The target is a WG repeat-containing protein from Sphingomonas.

Target sequence: MALAPVLALALAASSAPLPVQERATADAAIPCQFVSAAGELVTIARCARTAHPTPQIVEAQRKRLHFDRHGLAAVAIGDQWFYYDRKGAAAPVMVMDNGAEAFADGRARSRADGKIGFIDRSLRLVIPRRYDGALPFADGLAAVCIGCTLQRDGEYHHFAGGRWLCVDRTGRETPAASGETACARDSRRR

Starting binder: MTPEEREEIKQRLREETAESLAKIEHILKTADFSPKVRERFEQKYQKLKRLGLKAVAKNSEHKLRQVANKTKRFLAFVEQVRKIREEAAK

Predicted structure:
């Protein structure tokens, strides 16, 4: 059997070997999961391709995303959650049980390369990823730490050790009184 | 921290878990979820209920905090999906 005739048919649908580049693009698409506009938990098998800095949703699947009133869609890809806007811009966010971290005080934690920063609803990184640990915003402040580690106790996780700071919504830092919970609202940040 | 303060924290965590579980149960009974979504949520609710009972039996602050946090997050997700379905029904 000559591979040349089979290769001609393989470009159409044959079992002939595919080029590595063609297989990587066609079969490299990975699953995603999201909540649909009908309130269904949807899994799409060939949904996204790995890309830097964030996965790219395959064009045909982008129209199936449910965009909230802020124009954002939460999509799980692999073991991580991302927000996408309608233009395809994306940012990684912290994993929450069954969903992407919600915005609090207009900020969501965004983790990449082992560091945590904060994005706004335009998916801009308004507080750079420089912290080893961070809590969500509450009352205009977030507790953050440098040199801390994530400690596991069963299903519970908390940041321990390191140096703790309070950060306001613009990224201005002040010392934390002690540990991860002492940040008070700073009236100057209004 | 005094032993009394530790027991107050544990009691607060038990109450938070019970409150969240009650809200989830109410939504599961009253919301118009599809059969597939309802089944998945019911399974998760029963798992968290069992985890809550185990945390109470262990009387461990860490376990009590863990289940309280998990139930609160699941409640928020159930509420989110309910709101999406309510919006879709309009």
């Amino acid at each position: 059997m000559a591979l040349a005739p089979v290769l001609a048919l393989a470009l159409a649908a044959s079992s002939a070997p595919l080029p590595v580049q063609e297989r990587a693009t066609a079969d490299a698409a990975i699953p995603c999961q999201f909540v649909s506009a009908a309130g269904e938990l949807v899994t799409i098998a060939r949904c996204a391709r790995t890309a830097h800095p964030t996965p790219q949703i395959v064009e045909a699947q982008r129209k199936r995303l449910h965009f909230d009133r802020h124009g954002l869609a939460a999509v799980a890809i692999g073991d991580q959650w991302f927000y996408y806007d309608r233009k395809g811009a994306a940012a990684p966010v912290m994993v929450m049980d069954n969903g992407a971290e919600a915005f609090a005080d207009g900020r969501a934690r965004s983790r990449a390369d082992g560091k945590i920063g904060f994005i706004d609803r335009s998916l801009r990184l308004v507080i750079p990823r420089r912290y080893d640990g961070a809590l969500p915003f509450a009352d205009g402040l977030a507790a953050v730490c440098i040199g801390c580690t994530l400690q596991r106790d069963g299903e519970y996780h908390h940041f321990a050790g390191g140096r703790w700071l309070c950060v306001d919504r613009t990224g201005r830092e002040t010392p934390a009184a002690s540990g991860e919970t002492a940040c008070a609202r700073d009236s100057r940040r209004r | 921290m005094t032993p009394e303060e530790r027991e107050e924290i544990k009691q607060r965590l038990r109450e938070e878990t019970a409150e969240s579980l009650a809200k989830i149960e109410h939504i599961l009974k009253t919301a118009d979820f599809s059969p597939k979504v309802r089944e998945r949520f019911e399974q998760k609710y029963q798992k968290l209920k069992r985890l809550g009972l185990k945390a109470v039996a262990k009387n461990s602050e860490h376990k009590l905090r863990q289940v309280a946090n998990k139930t609160k997050r699941f409640l928020a997700f159930v509420e989110q999906v309910r709101k999406i379905r309510e919006e879709a029904a309009k």

All structures here are computed, and every verdict on binding comes from a prediction for the interface, not from a measurement.

## Variant 1

Problem: The starting binder is the first incumbent, the design to beat. What does K44->R + R85->L, in its helices 2 and 3, do?

Solution: The pair is predicted to weaken binding greatly. Binder K44 and R85 form salt bridges with target D97 and E40, respectively, and the variant cannot be reliably placed on the target. Arginine keeps the charge while leucine removes it, making R85->L the likelier cause, though neither is tested alone.

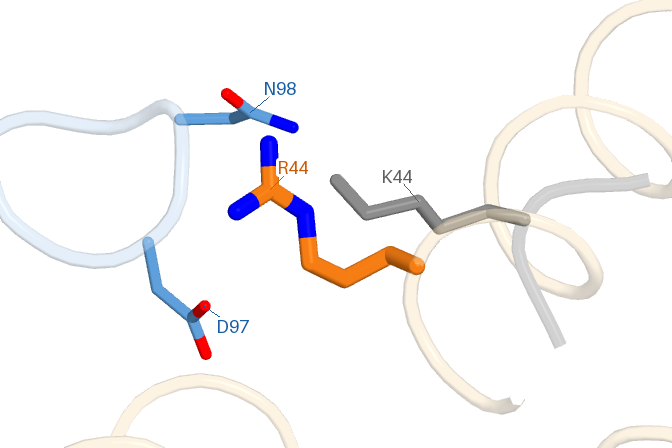
K44->R beside target D97 and N98, with the old side chain gray, the new one orange and target residues blue. Each close-up shows one of several predicted models, with close polar atoms joined by dashes; the discussion ignores those that don't recur across predictions.

## Variant 2

Problem: How does I84->K in helix 3 fare?

Solution: It underperforms badly in silico, with no dependable binding position. Binder I84 rests against target A37, G39 and H66, a largely nonpolar patch that probably offers little compensation for burying a charge.

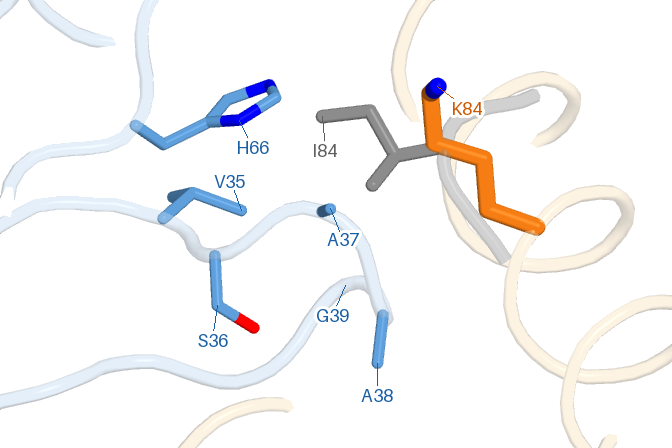
I84->K near target V35, A37, G39 and H66.

## Variant 3

Problem: What follows from F41->I in helix 2?

Solution: The variant is expected to be a much weaker binder. Binder F41 only grazes target L41, so its contacts do not explain why the modelled complex becomes uncertain. The ring may support the binder's own fold.

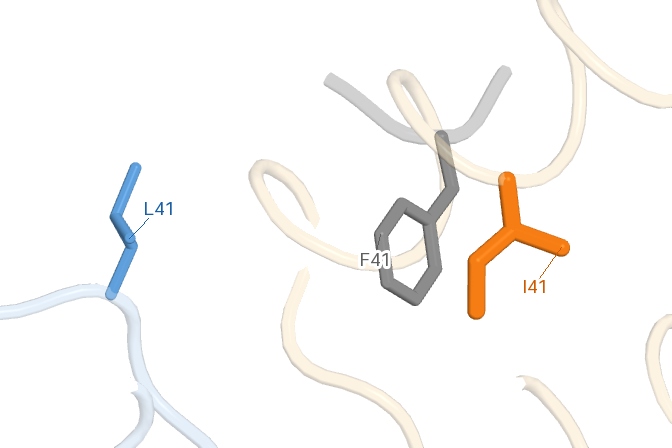
F41->I beside target L41.

## Variant 4

Problem: A88->L enlarges a helix 3 side chain. What happens?

Solution: Predicted binding weakens sharply, and no reliable complex emerges. Binder A88 lies just within reach of target A37 and A38, where leucine may be too bulky.

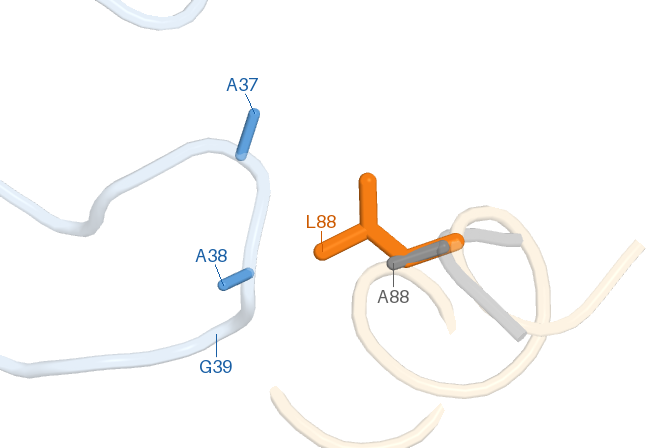
A88->L overlaid on the incumbent's pose, near target A37, A38 and G39.

## Variant 5

Problem: How does K47->R + K54->E, both in helix 2, compare?

Solution: It outperforms in silico by a wide margin and becomes the incumbent. Neither lysine has a lasting target contact, nor does the new E54, but R47 forms a salt bridge with target E155. Binder L51 also settles against E155, while binder K44 trades its salt bridge for hydrogen bonds to target N98 and the D97 backbone. Arginine's broad charged tip plausibly suits this acidic loop, but the credit belongs to the pair.

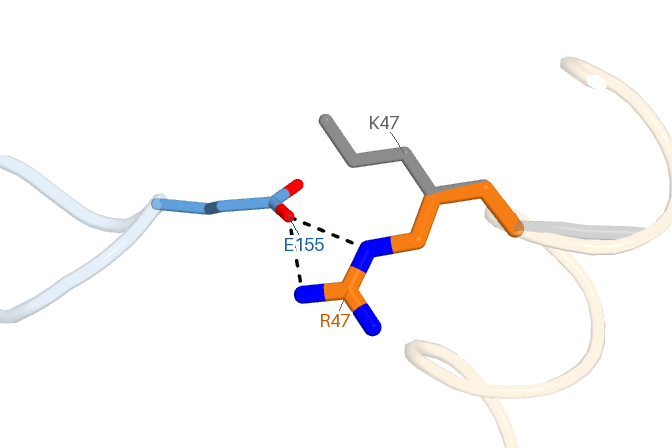
K47->R beside target E155, with the old binder overlaid on the new pose.

## Variant 6

Problem: What is the effect of E61->R + R73->V in helix 3?

Solution: Together they are predicted to weaken binding. Binder R73 meets target M96, D97 and N98, whereas valine keeps only the packing against M96, and the binder shifts. Position 61 engages the target in neither form, so the lost polar contacts are the likelier explanation.

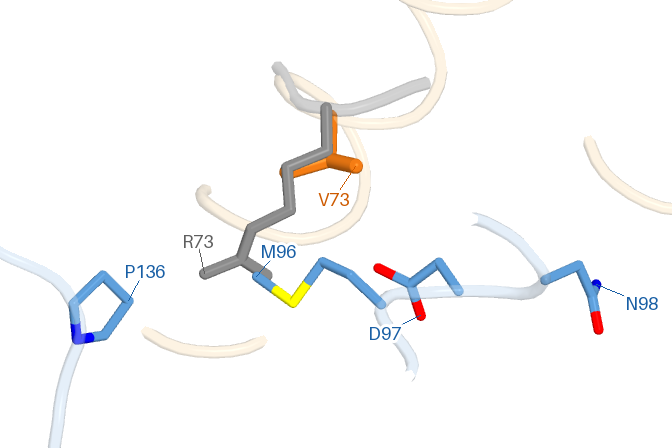
R73->V among target M96, D97, N98 and P136.

## Variant 7

Problem: Q66->D puts an acid in helix 3. How does it rank?

Solution: This is expected to be a stronger binder, and it takes over as incumbent. Aspartate keeps glutamine's packing against target Y156 and its hydrogen bond to the H157 backbone, and adds packing against H157. Binder E54 now reaches target Y156, although binder R73 loses its salt bridge to target D97. The shorter side chain may let this strand sit closer.

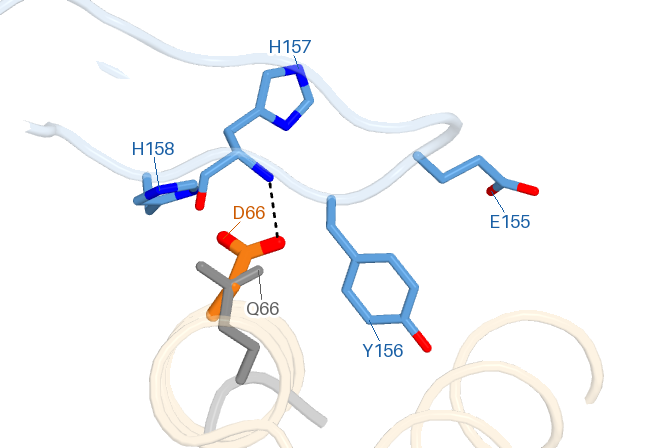
Q66->D alongside target Y156, H157 and H158.

## Variant 8

Problem: Does the charge reversal R65->E in helix 3 matter?

Solution: Predicted binding is essentially unchanged, so the incumbent stays. Arginine skims target L135 and T181, and glutamate leans on T181. Neither forms a salt bridge, which may explain the indifference to charge.

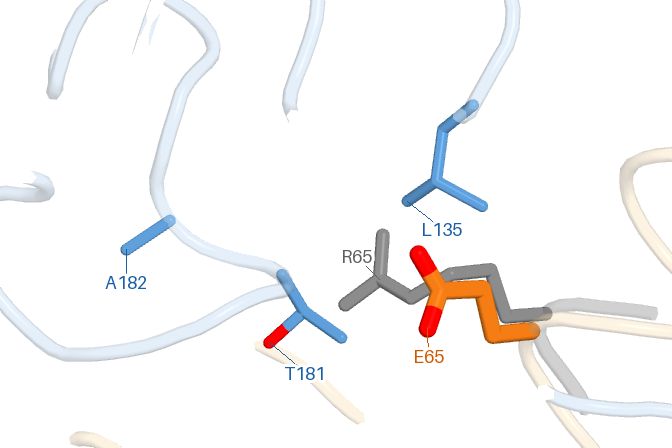
R65->E near target L135, T181 and A182.

## Variant 9

Problem: What comes of L51->R + I84->T, in helices 2 and 3?

Solution: The variant underperforms severely in silico, and its placement is uncertain. In the incumbent, L51 lies against target E155 and Y156, and I84 against target V35, A37, G39 and H66. Both substitutions make a packing residue more polar, and either could be responsible.

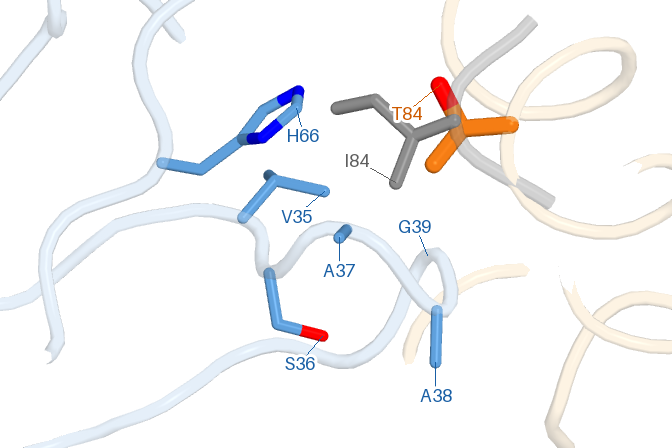
I84->T facing target V35, A37, G39 and H66.

## Variant 10

Problem: What about E54->I + I84->M, in the same two helices?

Solution: A far weaker binder is expected, with no trustworthy bound arrangement. Isoleucine's side chain cannot reproduce the hydrogen bond from binder E54 to target Y156. Methionine, though nonpolar, may fit less well than the branched I84. The two effects cannot be separated.

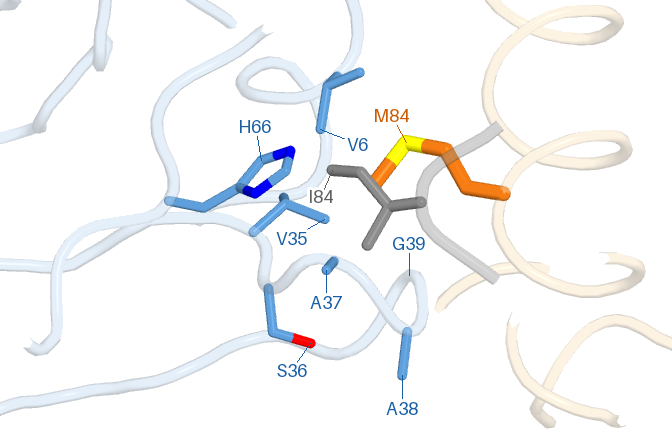
I84->M near target V35, A37, G39 and H66.

## Variant 11

Problem: R73->N places a small amide in helix 3. What results?

Solution: It is predicted to strengthen binding greatly and is carried forward. In the outgoing incumbent, R73 sits near the like-charged target R109. Asparagine packs against target M96 and E101 and hydrogen-bonds to the backbone of A100 and A102. Relief from repulsion and the new bonds probably both contribute.

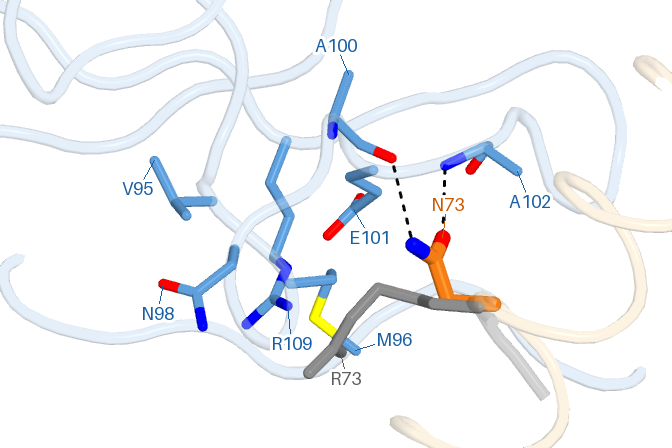
R73->N among target M96, A100, E101, A102 and R109.

## Variant 12

Problem: How does R85->A + A88->I, at the end of helix 3, perform?

Solution: It underperforms in silico. Alanine gives up arginine's salt bridge to target E40, hydrogen bond to the A38 backbone and packing against G39, while binder I88 only brushes target A37. The binder shifts, and its S34 and V37 also let go of target E40. This suggests, without isolating it, an anchoring role for R85.

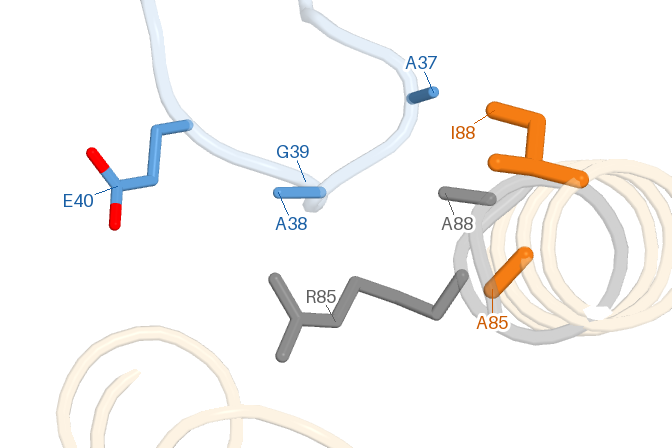
R85->A + A88->I beside target A37, A38, G39 and E40.

## Variant 13

Problem: What does K83->D in helix 3 change?

Solution: It performs about equally in silico and is not kept. Binder K83 lies near the positive target R69. Aspartate removes that like-charge pairing but finds no steady partner, so any repulsion here seems minor.

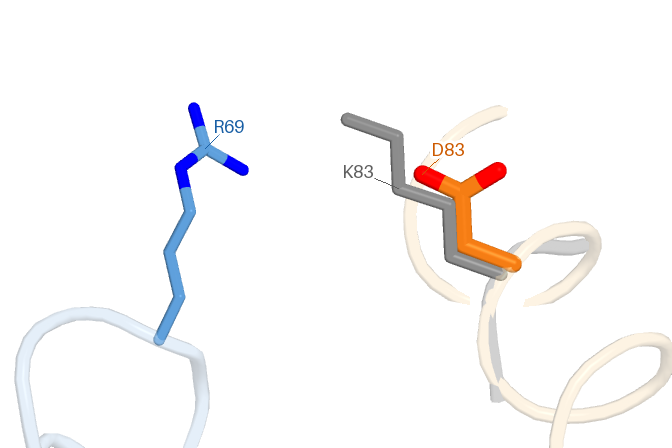
K83->D near target R69.

## Variant 14

Problem: H62->Y exchanges one ring for another in helix 3. What is the outcome?

Solution: Expected binding holds about level, and the incumbent remains. Both rings rest on target H158. Tyrosine adds a hydrogen bond to target D153, which may merely replace one with water.

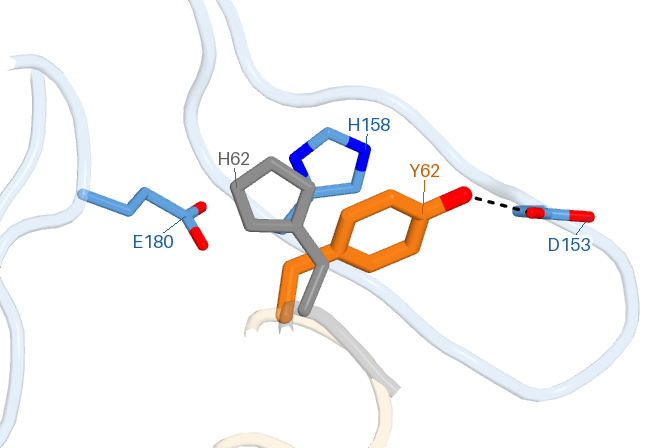
H62->Y beside target D153, H158 and E180.

## Variant 15

Problem: Where does L51->H + N73->M, in helices 2 and 3, rank?

Solution: The combination is predicted to weaken binding. Histidine preserves leucine's contacts with target E155 and Y156. Methionine packs against target M96, E101 and P136 but forfeits asparagine's hydrogen bonds. Binder R47 and R50 also lose salt bridges to target D97 and E155, respectively. These polar losses probably matter, though neither substitution can be singled out.

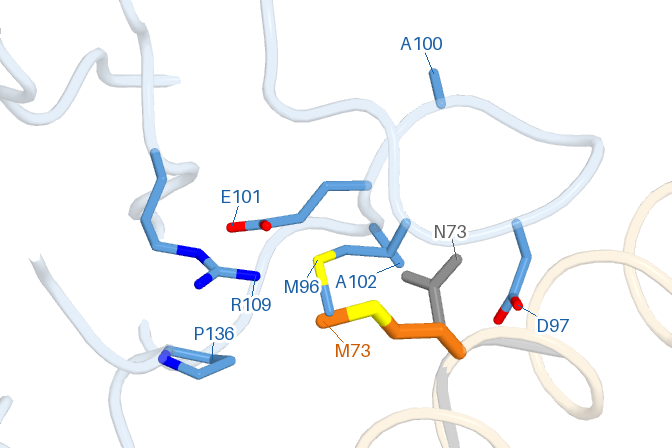
N73->M among target M96, A100, E101, A102 and P136.

## What the target favors

The best design is variant 11, carrying K47->R + K54->E + Q66->D + R73->N. It is expected to be a much stronger binder than the start.

Final binder: MTPEEREEIKQRLREETAESLAKIEHILKTADFSPKVRERFEQKYQRLKRLGLEAVAKNSEHKLRDVANKTKNFLAFVEQVRKIREEAAK

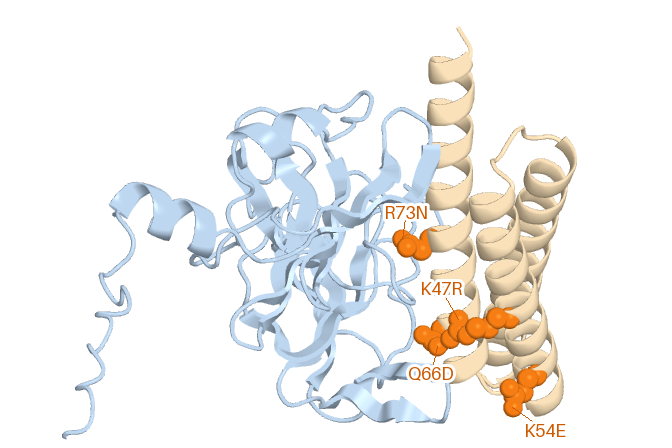
The final complex, with the target pale blue, the binder pale orange and the substituted side chains as orange spheres.

In binder helix 2, the predictions favor positive side chains at 44, 47 and 50, facing target D97 and E155. Around target Y156, they favor binder L51 for packing, E54 for a hydrogen bond and the short D66 from helix 3. At binder position 73, they prefer a small neutral amide that bonds to the target backbone and keeps positive charge away from target R109.

Further along helix 3, the preferred design covers the target's V35 to L41 stretch with nonpolar F77, V81 and I84, and pairs R85 with target E40. Every variant that replaces binder I84, R85, F41 or A88 is predicted to be weaker, some alongside a second substitution, so the predictions argue against disturbing these residues. Binder positions 62, 65 and 83 tolerate the substitutions tried, with no clear predicted gain.